# Reading a nanobody interface with a DUF2200 domain-containing protein

Target, the DUF2200 domain-containing protein: MASASRRGPSGAPAHRPLNRASMDKKPRIFTMSFGSVYPLYVQKAAKKGRTKEEVDEIVAWLTGYSGAQLQRAIDAAVDFETFFAHAPRMNPNAGLITGVVCGVRVEDVADPLMQKIRYLDKLIDELAKGKKMASILRQ

Starting nanobody: EVQLVESGGGLVQPGGSLTLSCAASGFTFSDYDMAWYRQAPGKKRELVAYIFSDGMTYYMKSVKGRFTISRDNAKNSVYLQMNSLRAEDTAVYYCAALSSVTIVDYWGQGTLVTVSS

The predicted pose of the binder on its target:
């Protein structure tokens, strides 16, 4: 079946991940540097008036990385797989994160590492959409 | 069907300039962030420049000030203006469409840029 496409975004007609995924290999994002994406999270937040400190608080809540630990992971250019594998403490309330980001319902993501990446994506999306930190940081 | 078709690659002298173009079809272009990645032989693919759906941009440190990413939603196209090219900019350059900063939904096939005297 040709894959189309779905695409994840609004307006996408028929969908399934297409030529973005290798057939037998890890998703490319797993081996990309976390530090190459982190500035994009900060910039996405900043264009909506939210701060780097709020981004860092979200990362700390989800993964347990303090500001210093986070900076060391960025400086060491660890990839996403390593970043989450070495997380000091994934938040036990991460499972309360539900809903859609980029056409994907986060609670339905089967691969555990991909789900953790989507959790972070979802929380940053909520920040950029103006949600209060108390709502973002599930209790 | 989704297509991202890069063009504009080629051989250029150090210090020269080149403009890459990427024409997109098969998805709602204005909903996606777009980016250029590059991959040199033996290296991992790396982000070069990123442009959000609303036009805000980000550049890797080594190209900031020399490269400019832009998009034209009416033409479903993204561009990379590369100035002051250096030998280390030699790579295959890939257009990418992203639904989030961590999700490349579509890749182009790539266009080769060679910077050499």
């Amino acid at each position: 079946m040709a894959s189309a496409s779905r695409r994840g975004p609004s307006g996408a007609p028929a969908h399934r991940p297409l030529n973005r995924a290798s057939m037998d290999k890890k998703p490319r994002i797993f081996t990309m540097s976390f530090g190459s994406v982190y500035p994009l999270y900060v910039q996405k937040a900043a264009k909506k008036g939210r701060t780097k400190e709020e981004v860092d608080e979200i990362v700390a809540w989800l993964t347990g990385y303090s500001g210093a630990q986070l900076q060391r992971a960025i400086d060491a250019a660890v990839d996403f797989e390593t970043f989450f594998a070495h997380a000091p403490r994934m938040n036990p309330n991460a499972g309360l994160i539900t809903g859609v980001v980029c056409g994907v319902r986060v609670e339905d993501v089967a691969d555990p590492l991909m789900q953790k990446i989507r959790y972070l994506d979802k929380l940053i999306d909520e920040l950029a959409k103006g949600k209060k930190m108390a709502s973002i940081l599930r209790q | 069907e989704v297509q991202l078709v890069e063009s504009g690659g080629g051989l250029v002298q150090p210090g020269g300039s080149l403009t890459l173009s990427c024409a997109a079809s098969g998805f709602t272009f204005s909903d996606y962030d777009m980016a250029w990645y590059r991959q040199a032989p033996g290296k991992k693919r790396e982000l070069v420049a990123y442009i959000f759906s609303d036009g805000m941009t980000y550049y890797m440190k080594s190209v900031k000030g020399r490269f400019t990413i832009s998009r034209d939603n009416a033409k479903n196209s993204v561009y990379l203006q590369m100035n002051s090219l250096r030998a280390e900019d030699t790579a295959v350059y890939y257009c990418a469409a992203l639904s989030s900063v961590t999700i490349v939904d579509y890749w182009g096939q790539g266009t080769l840029v060679t910077v050499s005297s």

The site is mostly helical. The binder's CDR2 lies along target Pro39, Leu40, Gln43, Lys44 and Lys47. CDR3 reaches a hydrophobic patch including target Ile29, Val37, Phe80 and Ile117, bordered by Arg118 and Asp121, while the framework meets target Arg28 and Met32.

Numbering is sequential along each chain and follows no antibody scheme. All structures and outcomes here are computed, and none is measured in a laboratory.

## 1. Thr102→Val

Q: In CDR3, Thr102 sits against target Ile29, Phe80 and Ile117 and hydrogen-bonds to Asp121. What happens when a methyl replaces its hydroxyl?

A: The candidate is expected to be a weaker binder than the start. Valine adds target Val37 and Tyr41 but forfeits the hydrogen bond. The pose shifts, separating binder Val101 from target Val37 and binder Ile103 from target Cys102. The hydroxyl seems worth more than extra hydrophobic contact.

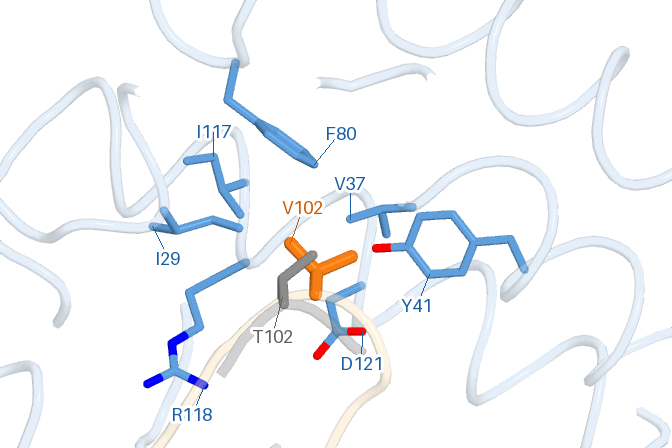
Thr102→Val near target Ile29, Phe80, Ile117 and Asp121, with the old side chain gray, the new orange and target residues blue. The close-ups each come from a single predicted structure, whose polar contacts are dashed; the text follows the consensus of the predictions, so the two can differ.

## 2. Thr57→Tyr + Ser100→Lys

Q: The backbone of CDR2's Thr57 hydrogen-bonds to target Gln43, and CDR3's Ser100 grazes target Cys102 and Asp121. What if both grow?

A: Binding is far less likely, by the model. No reliable pose emerges; crowding is possible, but neither edit can be blamed alone.

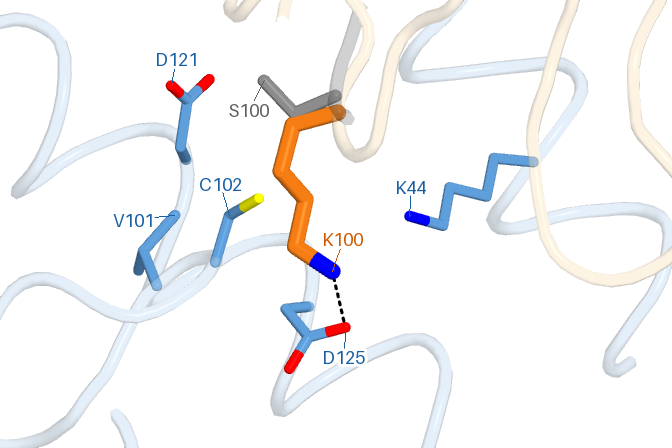
Ser100→Lys near target Cys102, Asp121 and Asp125.

## 3. Tyr32→Phe

Q: Tyr32 in CDR1 rests on target Pro9. Does its hydroxyl matter?

A: The edit is predicted to be harmless but no improvement, so the start remains the incumbent. Phenylalanine makes no lasting target contact, suggesting that touching Pro9 contributes little.

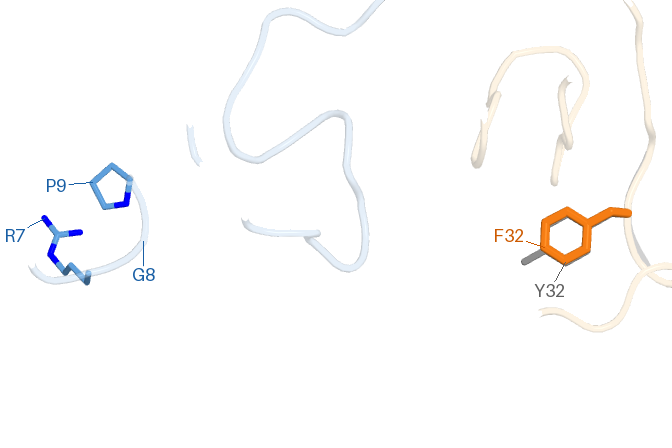
Tyr32→Phe near target Arg7, Gly8 and Pro9.

## 4. Phe29→Ser + Asp31→Ser

Q: Neither of these CDR1 residues consistently touches the target. What do two serines do?

A: The pair is predicted to be helpful, and this candidate becomes the incumbent. The serines form no stable contacts either, but the pose moves and binder Thr102 gains a hydrogen bond to target Arg118. The effect appears indirect and cannot be assigned to one edit.

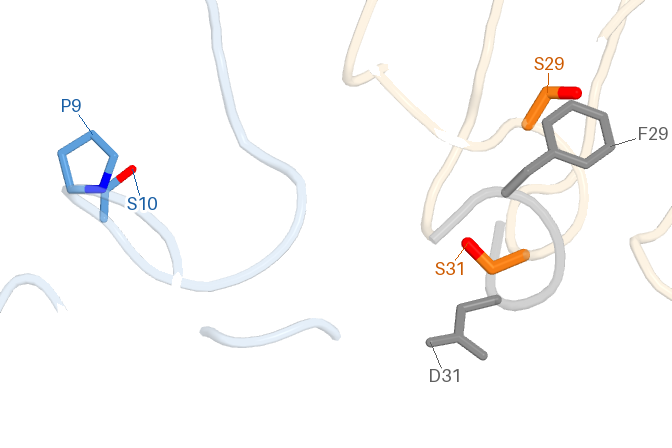
Phe29→Ser + Asp31→Ser with target Pro9 and Ser10.

## 5. Asp105→Phe

Q: Asp105 in CDR3 has no regular partner on the target. How does an aromatic ring fare here?

A: A much weaker binder is expected. Phenylalanine finds no partner either, so the contacts do not explain the result.

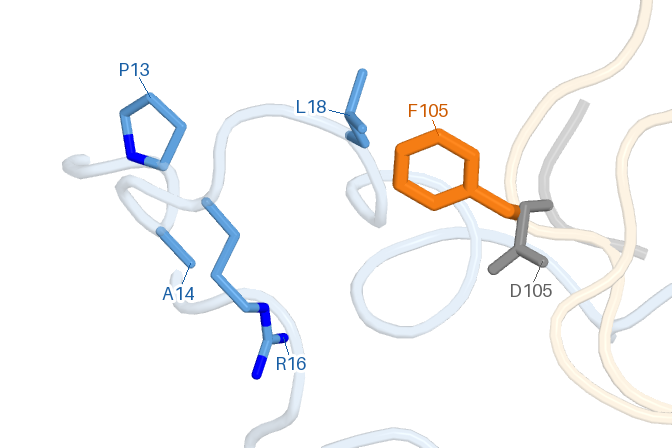
Asp105→Phe with target Pro13, Ala14, Arg16 and Leu18.

## 6. Val101→Leu

Q: CDR3's Val101 nestles among target Val37, Leu40 and Tyr41. What does one more carbon do?

A: By the model, this candidate is much less likely to bind. Leucine keeps Leu40 and Tyr41 but loses Val37. As the pose changes, binder Phe52 leaves target Gln43, and binder Thr102 loses its bond to target Arg118. The spot probably suits valine's compact shape.

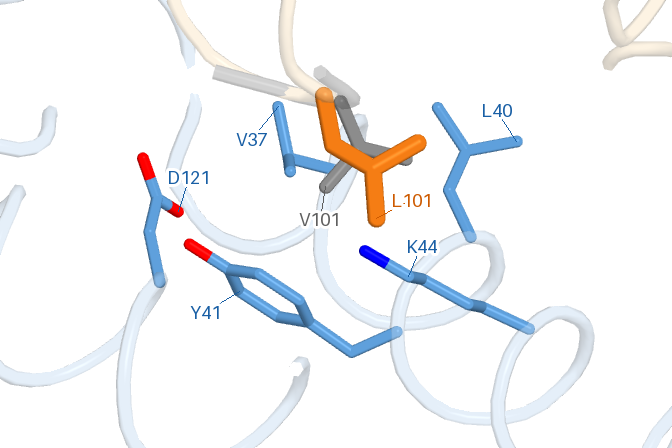
Val101→Leu among target Val37, Leu40 and Tyr41.

## 7. Thr102→Trp

Q: The incumbent's Thr102 touches target Ile29, Phe80 and Ile117 and hydrogen-bonds to Arg118. How does tryptophan compare?

A: It is predicted to be very harmful, and the model finds no convincing pose. The large ring probably cannot fit where threonine does.

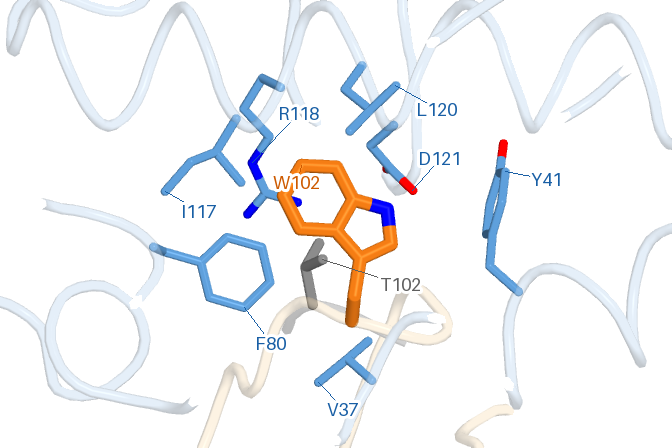
Thr102→Trp near target Phe80, Ile117, Arg118 and Asp121.

## 8. Asp54→Leu

Q: Asp54 in CDR2 forms a salt bridge with target Lys47. What follows from a similarly sized hydrophobic residue?

A: The candidate is expected to be a far weaker binder. Leucine only brushes Lys47, and the bond from binder Thr102 to target Arg118 disappears. A charge pair seems to be surrendered with little in return.

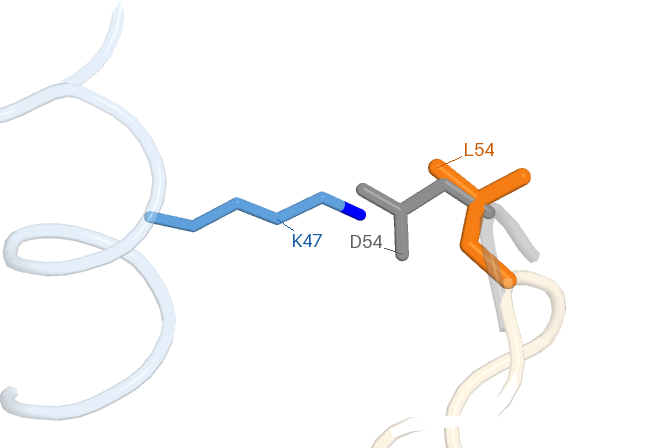
Asp54→Leu beside target Lys47.

## 9. Met56→Trp + Val101→Phe

Q: CDR2's Met56 lies against target Gln43 and Lys47, and binder Val101 against target Val37, Leu40 and Tyr41. What if both become aromatic?

A: The model makes binding far less likely and offers no dependable pose. Leucine's earlier result casts suspicion on bulk at 101, though the tryptophan may contribute too.

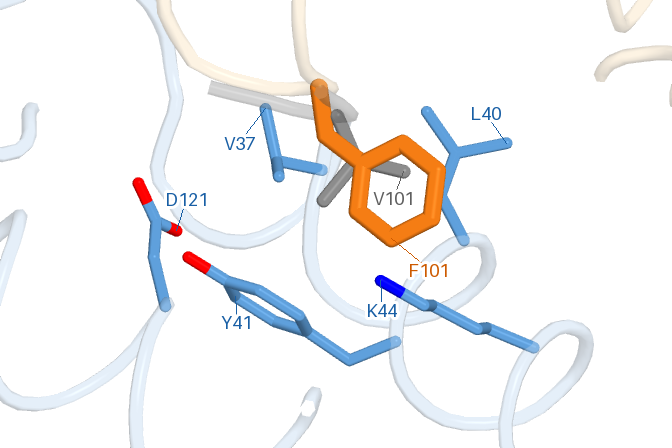
Val101→Phe among target Val37, Leu40 and Tyr41.

## 10. Thr57→Glu

Q: Binder Thr57 holds target Gln43 through its backbone. Does an acidic side chain change anything?

A: Predicted binding is about the same, and the incumbent stays. In a shifted pose, glutamate only skims Gln43, and binder Phe52 loses touch with that residue. The backbone bond appears dispensable.

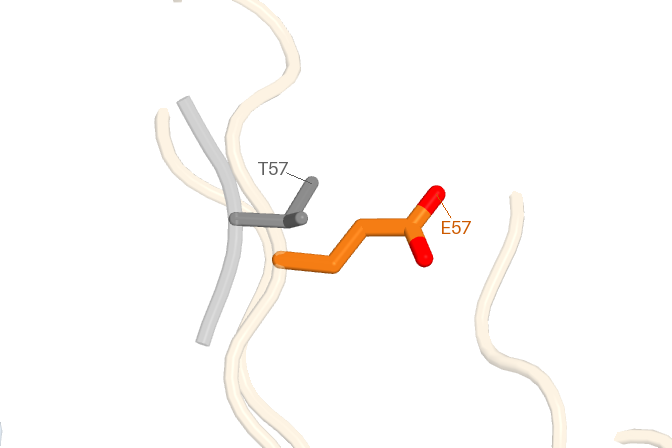
Thr57→Glu, with no target residue near enough to draw.

## 11. Asp54→Trp

Q: Binder Asp54 still pairs with target Lys47. What does a broad ring do in its place?

A: This candidate is expected to be a stronger binder and becomes the incumbent. Tryptophan contacts target Lys44 and Lys47, while binder Met56 lets go of Lys47. Lysines have long hydrocarbon stems, and covering two may repay the lost salt bridge as leucine could not.

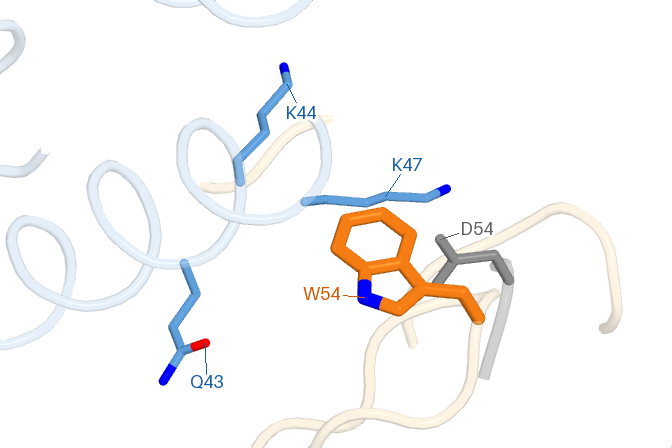
Asp54→Trp beside target Gln43, Lys44 and Lys47.

## 12. Tyr58→Val

Q: Tyr58 in CDR2 leans on target Pro39 and Leu40. What happens when it shrinks?

A: The edit is predicted to be helpful and is carried forward. Valine touches the same two residues. It may fit them more comfortably, but the contacts alone do not explain the gain.

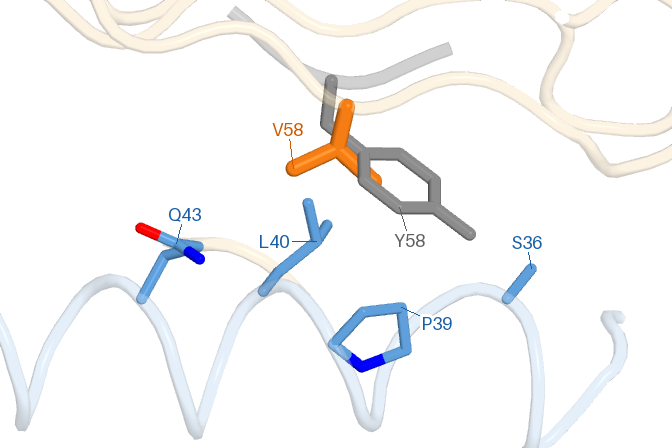
Tyr58→Val near target Ser36, Pro39, Leu40 and Gln43.

## 13. Trp54→Asp

Q: Binder Trp54 covers target Lys44 and Lys47. With binder Val58 in place, what does restoring aspartate do?

A: The candidate is about as likely to bind, by the model, so tryptophan stays. The salt bridge returns and the pose shifts. Binder Met56, Val58 and Met60 gain target Lys47, Gln43 and Ser36 respectively, while binder Lys44 loses target Thr31. Tryptophan's earlier advantage may depend on its surroundings.

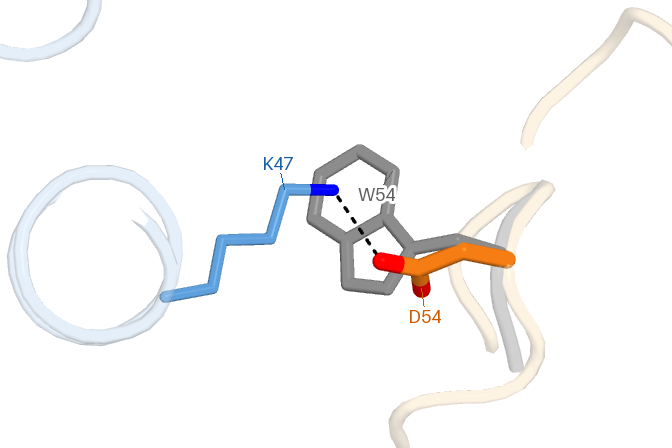
Trp54→Asp beside target Lys47, with the old binder laid onto the new pose.

## 14. Tyr50→Ile + Phe52→Val

Q: Both CDR2 rings press on target Leu40, and Phe52 also meets target Gln43. How do smaller, branched residues fare?

A: Together they are predicted to be very harmful, leaving no trustworthy pose. Aromatic cover over Leu40 may matter, although neither ring is tested alone.

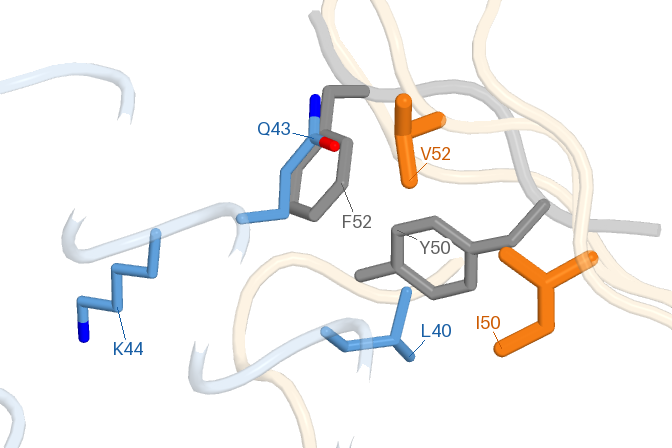
Tyr50→Ile + Phe52→Val near target Leu40, Gln43 and Lys44.

## 15. Met56→Gly + Thr102→Tyr

Q: Binder Met56 touches target Gln43. Binder Thr102 contacts target Ile29 and Ile117 and hydrogen-bonds to Arg118 and Asp121. What if the first loses its side chain and the second gains a ring?

A: A far weaker binder is expected, with no clear pose. The result echoes tryptophan at 102, but glycine could also hurt by removing contact or loosening CDR2.

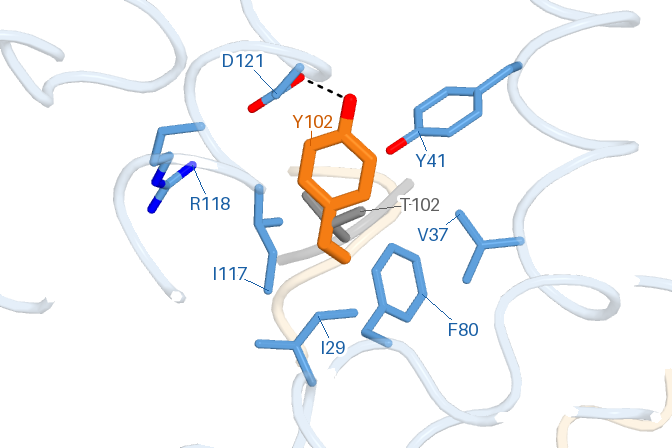
Thr102→Tyr near target Ile29, Ile117, Arg118 and Asp121.

## The best design and what the target wants

Candidate 12 ranks highest, carrying Phe29→Ser + Asp31→Ser + Asp54→Trp + Tyr58→Val. Its interface is confidently modelled, and it is expected to be a much stronger binder than the start.

Final sequence: EVQLVESGGGLVQPGGSLTLSCAASGFTSSSYDMAWYRQAPGKKRELVAYIFSWGMTVYMKSVKGRFTISRDNAKNSVYLQMNSLRAEDTAVYYCAALSSVTIVDYWGQGTLVTVSS

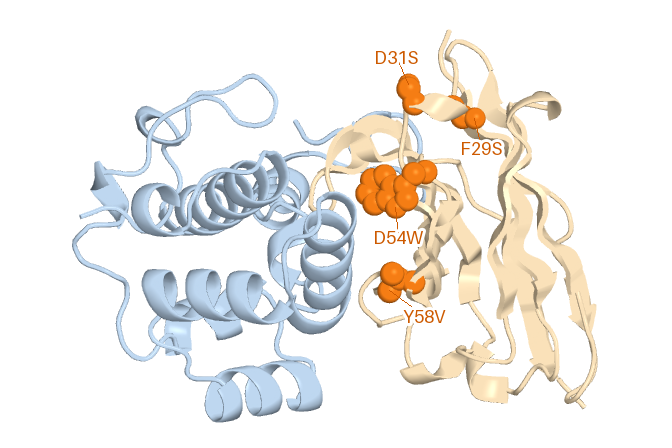
The final complex, with the target pale blue, the binder pale orange and side chains that differ from the start as orange spheres.

In CDR3, the predictions favor compact residues: valine at 101 against target Val37, Leu40 and Tyr41, and threonine at 102, which combines hydrophobic contact with hydrogen bonds to target Arg118 and Asp121.

In CDR2, they favor keeping Tyr50 and Phe52 together over target Leu40, with a small hydrophobic valine at 58. Binder position 54 does best when it engages target Lys47, through either tryptophan's ring or aspartate's charge. The CDR1 serines are favored as a pair.

The framework supplies further modelled contacts, untested by edits. Binder Tyr37 meets target Met32, binder Trp107 meets target Arg28, and binder Lys44 forms a salt bridge with target Asp79.

In the binder, the predictions argue against enlarging 101 or 102, removing the hydroxyl at 102, shrinking 50 and 52 together, placing leucine at 54 or phenylalanine at 105, and combining tyrosine at 57 with lysine at 100.